An arginine at the end of a helix stood out on this face of bacterial D-aminoacyl-tRNA deacylase: a tyrosine, a leucine and a phenylalanine of the starting nanobody all lay against it. Every structure and change in binding described here was computed, and none was measured.

Target sequence: MRAVVQRVLQASVAIDGAVHGAIDGGLLVYLGVGKGDGPKESEWLLGKLLGLRIFANAEGKMDRSVLDVGGALLLVSQFTLYGDLKKGLRPSFEGAMEPALARASYDDFVTRARQRIRVETGVFAADMRVSSVNDGPVTIWIDSEKSAGMSR

Starting nanobody: EVQLLESGGGEVQPGGSLRLSCAASGFTVSEAAMSWYRQAPGKQREWVSTIRIDGTTHYAESVKGRFTISRDNAKNTLYLQMSSLRAEDTAVYYCAKPTDSKSPDLDELFSWGQGTLVTVKP

The predicted pose of the binder on its target:
């Protein structure tokens, strides 16, 4: 399971010109579901998202979680995090879970997340317009299959 | 030690009102983001409302316009004013404070109260 996580002042998803989900502070999360992902990967990734200490404390150090600041998650499904360019300039998405199963896994992730934090969403597989103000910037790559998968 | 004690639950008819209280100790309620959650019998816990340190408030869509979160700093107490109550609002209500736990265990990310039962008669 893969995520690109951004600390945001605000973020929103628009579909057909109308805002579907919006947050005024928290984490914008692009979530990709890979082949073989299940509840274990979902619980692991959710724990990382909620515990991630990238918000400033009173001294300006990154020492607060999204929970500490009363923030929200904006969860956006993003299978293109499994894009592979080894064979040329057209991405291959062979690592991404089949769309029907990926929808079920994404919906399960959203359900788990809503037990623990305010969650706003896009719509799975919709043509979405995502707007955000990255606060920092702070952007983190997370891959459940690799301990060293994050780079910046 | 952080302690949270909910009170004010009870039985109410549809359209009725209740005010829930969460007495806090071991921290200052105005210095933490505070939340209400609820869990209906046989269902998953769900987020209800949050008040941020700066006083900004947020509500689940299902309760927006009917519930008001607030705090009284002098009493170190969090409140949830509930109005226009519906059968679907029947649940145990919990107040929650974020912890500084390093564990990815989701149950360790919050300090929870024991809960107070709200029953809205059918």
């Amino acid at each position: 399971m893969r995520a690109v996580v951004q600390r945001v002042l605000q973020a929103s998803v628009a579909i057909d010109g109308a805002v579907h989900g919006a947050i005024d502070g928290g984490l914008l999360v692009y979530l990709g579901v890979g082949k073989g992902d299940g509840p274990k990967e979902s619980e692991w990734l959710l724990g990382k998202l909620l515990g991630l200490r990238i918000f400033a404390n009173a001294e300006g150090k990154m020492d607060r979680s999204v929970l500490d600041v009363g923030g929200a998650l904006l969860l956006v499904s993003q299978f293109t995090l499994y894009g592979d360019l080894k064979k040329g300039l057209r991405p291959s998405f062979e690592g991404a879970m089949e769309p029907a199963l990926a929808r079920a896994s994404y919906d399960d992730f959203v359900t788990r997340a809503r037990q623990r934090i305010r969650v706003e969403t896009g719509v799975f597989a919709a043509d979405m317009r995502v707007s955000s103000v990255n606060d920092g910037p702070v952007t983190i790559w997370i891959d459940s299959e690799k301990s060293a998968g994050m780079s910046r | 030690e952080v302690q949270l004690l909910e009170s004010g639950g009870g039985e109410v008819q549809p359209g009725g009102s209740l005010r829930l209280s969460c007495a806090a100790s071991g921290f200052t309620v105005s210095e933490a983001a505070m939340s209400w959650y609820r869990q209906a019998p046989g269902k998953q816990r769900e987020w209800v409302s949050t008040i941020r340190i700066d006083g900004t408030t947020h509500y689940a869509e299902s309760v927006k316009g009917r519930f008001t979160i607030s705090r009284d700093n002098a009493k170190n107490t969090l409140y949830l004013q509930m109005s226009s109550l519906r059968a679907e609002d029947t649940a145990v209500y919990y107040c929650a404070k974020p912890t500084d736990s390093k564990s990815p265990d989701l149950d360790e990310l919050f300090s929870w109260g024991q809960g107070t039962l709200v029953t809205v008669k059918p």

Numbering ran sequentially along each chain, without an antibody scheme. The arginine was target Arg116, part of a largely helical patch with Leu46, Gly47, Leu50 and Leu67 that the binder's CDR3 covered. CDR2 met target Asp24 and Gly70, while the framework reached Gln115, Arg116 and Arg118. All edits were made to the binder, each time on the best design so far, called the parent.

With proline 104 changed to glycine, predicted binding stayed about level, and the parent was kept. The proline had rested on target Gly47, which the glycine only grazed, so the ring's contact seemed to contribute little.

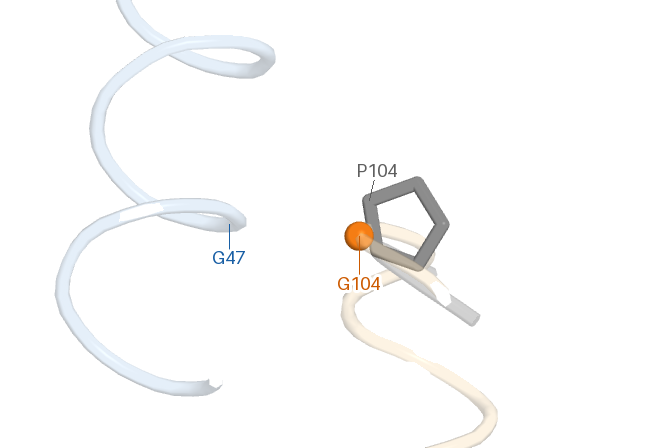
Proline 104 to glycine beside target Gly47, with the old side chain gray, the new one orange and target residues blue. Dashes in these pictures mark polar contacts in a single prediction; the text counts only contacts that most of the models share.

Versus the parent, the design with arginine 52 to lysine, aspartate 100 to tyrosine and leucine 106 to glutamine was predicted to bind far more weakly. Arg52 had formed a salt bridge with target Asp24 and hydrogen bonds to the Gly25 and Gly70 backbones. The Asp100 backbone had bonded to target Arg53, and Leu106 had lain against target Leu46 and Arg116. The variant could not be placed reliably, leaving the responsible edit unknown.

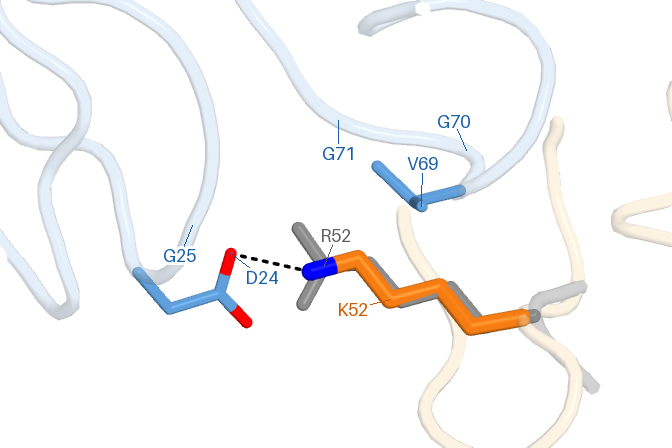
Arginine 52 to lysine, with target Asp24, Gly25 and Gly70.

Our calculations indicated that leucine 106 to isoleucine was roughly neutral toward complex formation, and leucine stayed. Both isomers nestled against target Leu46 and Arg116, suggesting that this spot accepted either shape of a similarly sized hydrocarbon.

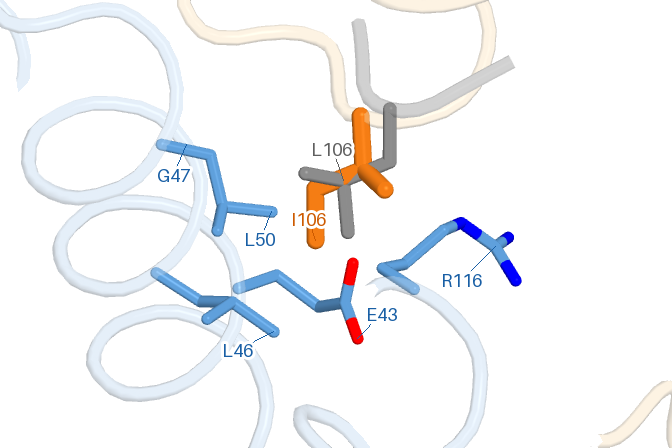
Leucine 106 to isoleucine, with target Leu46 and Arg116.

Given isoleucine 53 to threonine, modelled binding dropped. Isoleucine had brushed target Asp68, whereas the smaller, more polar threonine held no lasting contact. So faint a contact did not fully explain the loss.

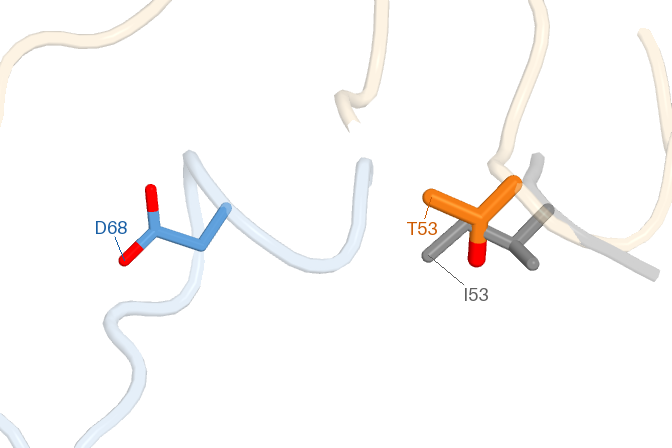
Isoleucine 53 to threonine, near target Asp68.

The design combining arginine 52 to leucine with phenylalanine 110 to glutamate was expected to be a much weaker binder than the parent, and no dependable complex emerged. Leucine could not replace the salt bridge to target Asp24, and glutamate put a charge where the ring had covered target Leu67 and Arg116. Either could have done the damage.

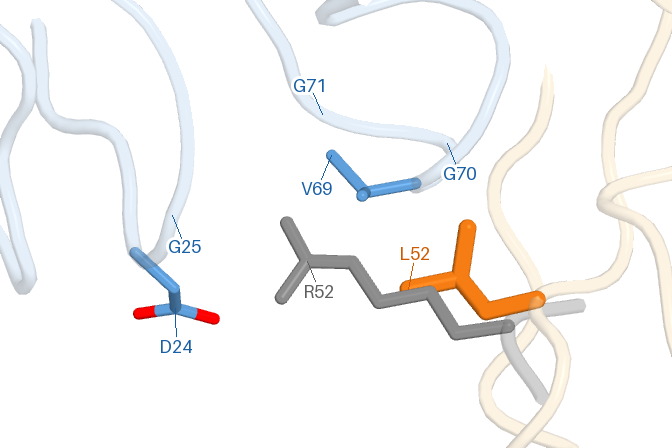
Arginine 52 to leucine, with target Asp24 and Gly70.

In our calculations, aspartate 100 to serine with leucine 106 to isoleucine made little difference to complex formation, and neither was retained. Ser100 preserved the hydrogen bond to target Arg53, plausibly because that bond used the binder's backbone. Ile106 still leaned on target Arg116, though no longer on Leu46.

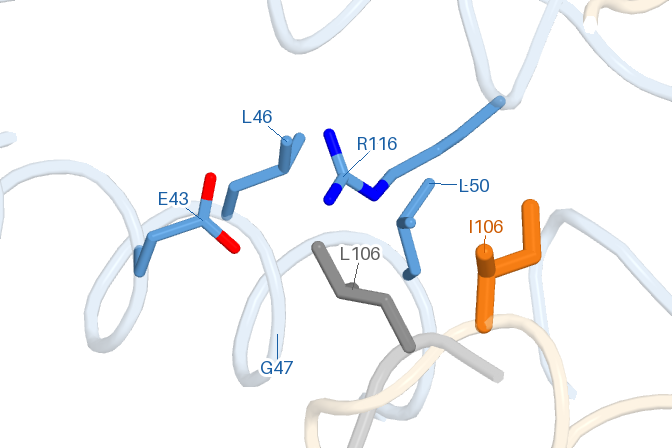
Leucine 106 to isoleucine, with target Leu46, Leu50 and Arg116.

With histidine 58 changed to leucine, predicted binding rose, and this design became the parent. Histidine had hydrogen-bonded to target Asp24, while leucine only skimmed Asp24 and Gly70. The contacts did not explain the gain, though the lost bond may have been worth little, since polar groups must give up water to pair.

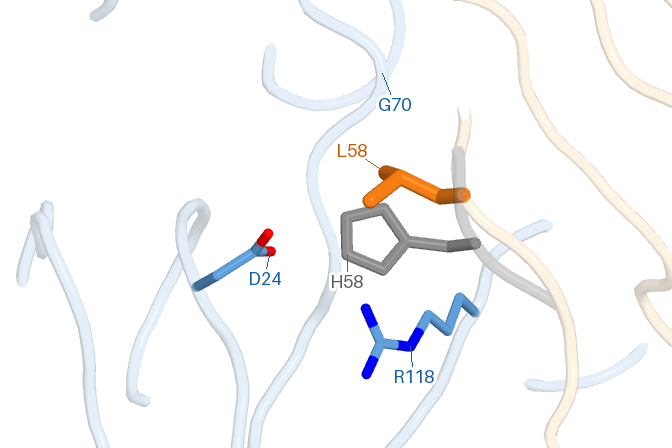
Histidine 58 to leucine, with target Asp24, Gly70 and Arg118.

Against this parent, the design with proline 98 to valine, leucine 106 to isoleucine and phenylalanine 110 to glycine was computed to be far weaker, with no trustworthy placement. Pro98 had sat on target Leu67 and Asp68, and Phe110 on Leu67. Since Ile106 had been tolerated earlier, suspicion fell on the two edits facing Leu67.

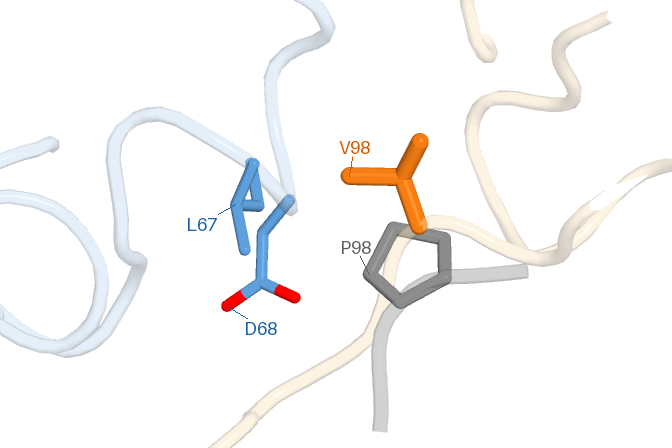
Proline 98 to valine, overlaid on the parent's pose, with target Leu67 and Asp68.

Our calculations indicated that alanine 33 to valine, leucine 58 to valine and serine 101 to threonine together disfavored complex formation. Val33 pressed on target Val69 and Gly70, which alanine had only brushed. However, positions 58 and 101 lost their light contacts (with target Asp24 and Gly70, and with Arg53, respectively), and Leu106 stopped resting on target Arg116. The added bulk at 33 may have shifted the binder.

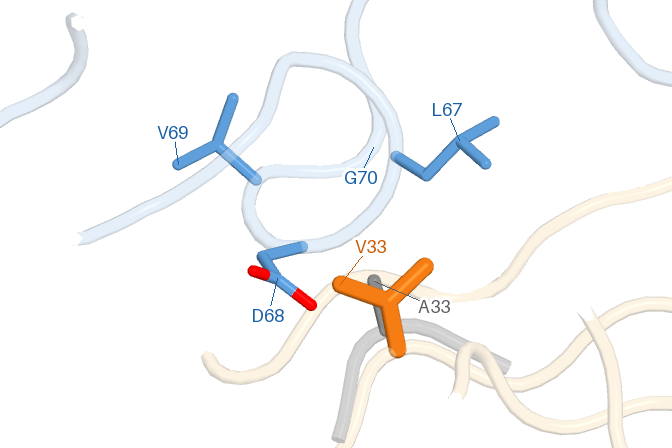
Alanine 33 to valine, with target Leu67 through Gly70.

Given isoleucine 53 to glutamine, leucine 58 to lysine and proline 98 to tyrosine, modelled binding fell sharply, and the binder found no convincing position. Two lightly engaged hydrophobic side chains had become polar or charged. Tyrosine may also have been too large for proline's place against target Leu67 and Asp68.

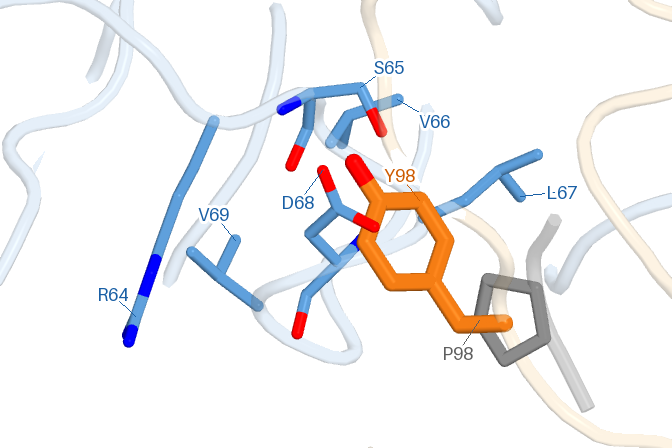
Proline 98 to tyrosine, overlaid on the parent's pose, with target Arg64 through Val69.

Versus the parent, the design with methionine 34 to threonine, isoleucine 53 to proline and proline 104 to glycine was predicted to be the stronger binder, and all three edits were carried forward. Position 34 had no stable target contact before or after, Pro53 grazed target Asp68 and Val69, and Gly104 grazed target Gly47 and Lys48. The gains lay elsewhere: the binder's Glu31 backbone bonded to target Arg64, its Ala33 backbone paired with that of target Asp68, and Leu106 reached target Gly47. The edits perhaps reseated the loops, but none could be credited alone.

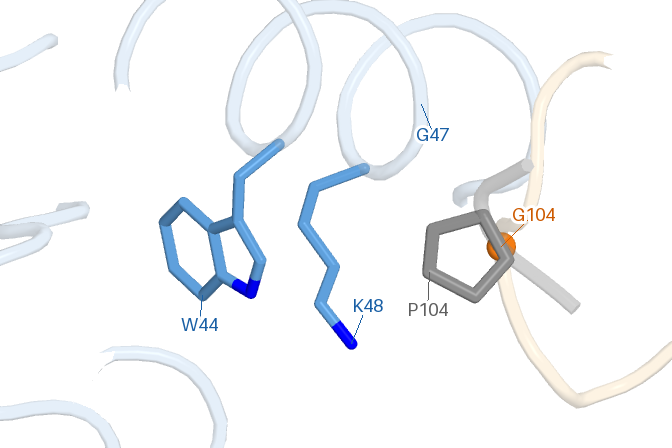
Proline 104 to glycine, with target Trp44, Gly47 and Lys48.

By our calculations, aspartate 105 to asparagine with glutamate 108 to aspartate was about neutral, so the parent stood. Neither position engaged the target in either form, which probably explained why removing one charge and shortening another side chain mattered little.

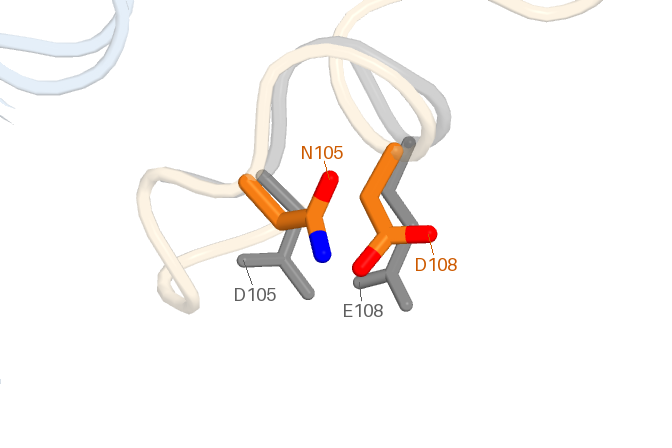
Aspartate 105 to asparagine and glutamate 108 to aspartate, with no target residue close enough to draw.

With proline 98 changed to leucine and leucine 109 to tyrosine, predicted binding dropped steeply, and the complex could not be modelled with confidence. Both original residues had touched target Leu67, with Pro98 also on Asp68 and Leu109 on Leu50. Larger side chains may have crowded this hydrophobic surface.

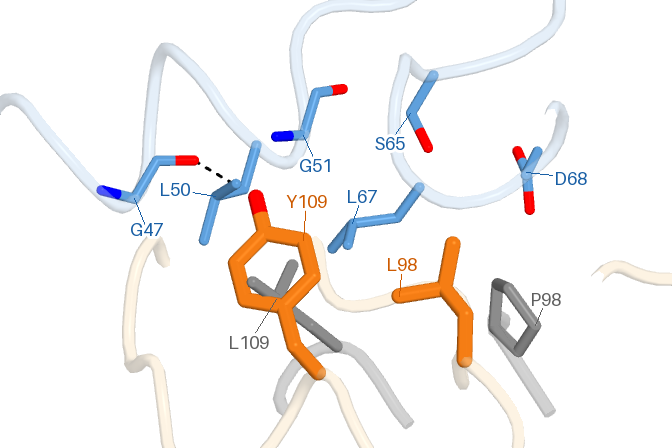
Leucine 109 to tyrosine and proline 98 to leucine, with target Leu50, Leu67 and Asp68.

The valine 29 to isoleucine design was expected to bind about as well as the parent and was not adopted. This CDR1 position made no persistent target contact with either side chain.

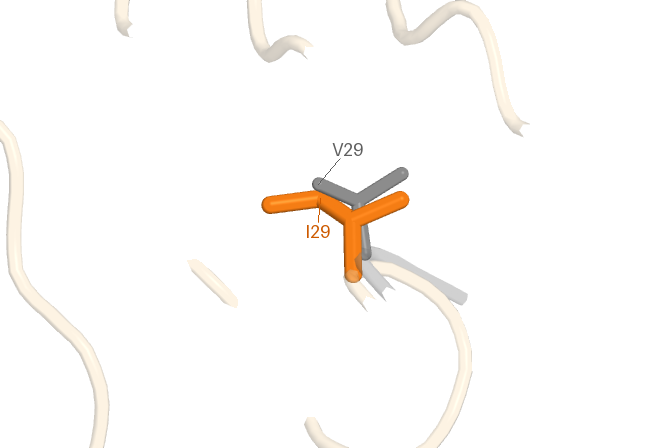
Valine 29 to isoleucine, with no target residue near enough to show.

Our calculations indicated that arginine 52 to valine, leucine 58 to glutamine and serine 103 to glutamate disfavored complex formation. Val52 still lay on target Gly70 but lost the hydrogen bond to it and the salt bridge to Asp24. The backbone bonds from binder Glu31 and Ala33 also disappeared. New hydrogen bonds, from Gln58 to target Gly70 and from the Glu103 and Asp100 backbones to target Lys48 and Arg53, apparently did not compensate.

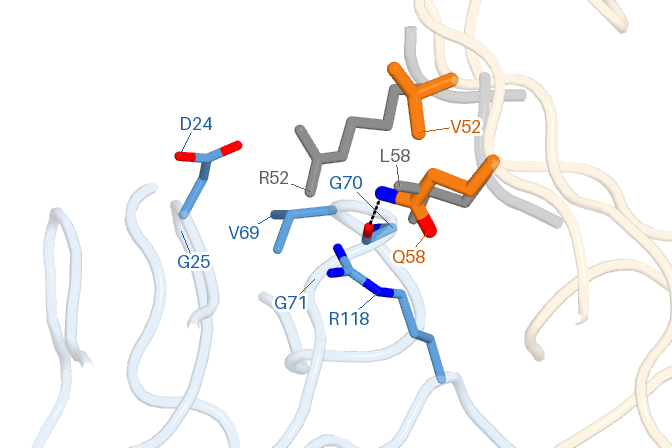
Arginine 52 to valine and leucine 58 to glutamine, with target Asp24, Gly70 and Arg118.

Given threonine 56 to isoleucine and phenylalanine 110 to alanine, modelled binding rose greatly, and this design became the parent. Neither new side chain held a target contact, and both position 110 and Leu109 came away from target Leu67. Meanwhile, binder Tyr37, Arg45 and Arg52 gained hydrogen bonds to the backbones of target Ile117, Gln115 and Val69, respectively. Removing the ring may have let the framework settle closer, although neither edit was tested alone.

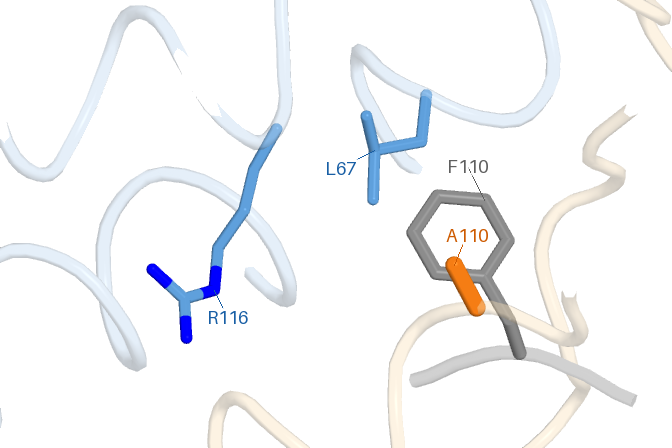
Phenylalanine 110 to alanine, with target Leu67 and Arg116.

Versus that parent, the leucine 106 to valine design was predicted to be the weaker binder. Leucine had spanned target Glu43, Leu46, Gly47 and Arg116, while valine kept only Leu46 and Arg116, adding a backbone hydrogen bond to the latter. Binder Asp100 traded its backbone bond to target Arg53 for a salt bridge. As isoleucine had been tolerated earlier, valine's smaller size was a likelier cause than its branching.

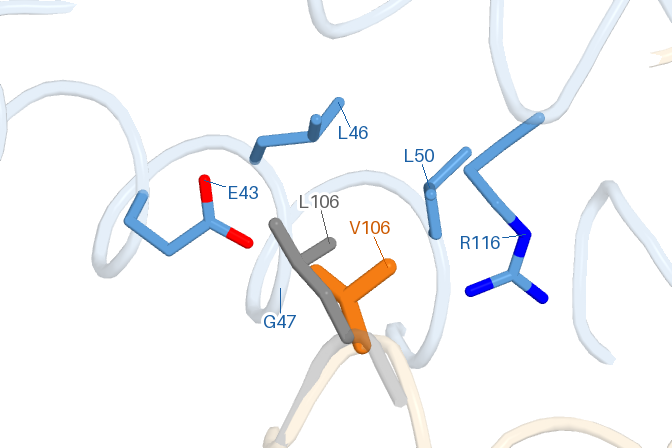
Leucine 106 to valine, with target Glu43, Leu46, Gly47 and Arg116.

The best design overall therefore kept Leu106 and carried methionine 34 to threonine, isoleucine 53 to proline, threonine 56 to isoleucine, histidine 58 to leucine, proline 104 to glycine and phenylalanine 110 to alanine. It was predicted to bind far better than the start, through a confidently modelled interface.

Final nanobody: EVQLLESGGGEVQPGGSLRLSCAASGFTVSEAATSWYRQAPGKQREWVSTIRPDGITLYAESVKGRFTISRDNAKNTLYLQMSSLRAEDTAVYYCAKPTDSKSGDLDELASWGQGTLVTVKP

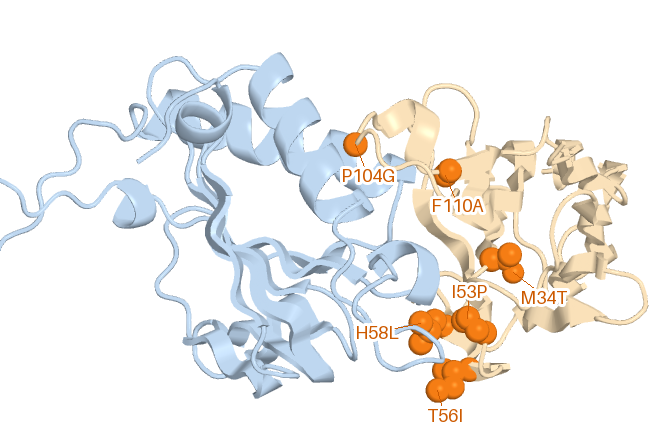
The whole final complex, with the target pale blue, the binder pale orange and side chains that differ from the start as orange spheres.

For this target, the predictions favored a binder with arginine at 52, pairing with target Asp24 and bonding to the Val69 and Gly70 backbones. In CDR3 they favored compact proline at 98 against target Leu67 and Asp68, a leucine-sized hydrophobe at 106 between target Leu46 and Arg116, and leucine at 109 over target Gly47, Leu50 and Gly51. Binder Asp107 added a salt bridge to target Arg116. Support for positions 52, 98 and 109 came only from contacts and combined edits.

The favored interface also used the unedited framework residues Tyr37, Gln44, Arg45 and Trp47 along target Gln115 to Arg118, and CDR1 backbone bonds to target Arg64 and Asp68. Leucine was preferred to histidine at binder position 58, and alanine served at 110 when accompanied by Ile56. The predictions argued against threonine at 53 and valine at 106 and, less directly, against replacing Arg52, enlarging 98 or 109, or putting glutamate or glycine at 110.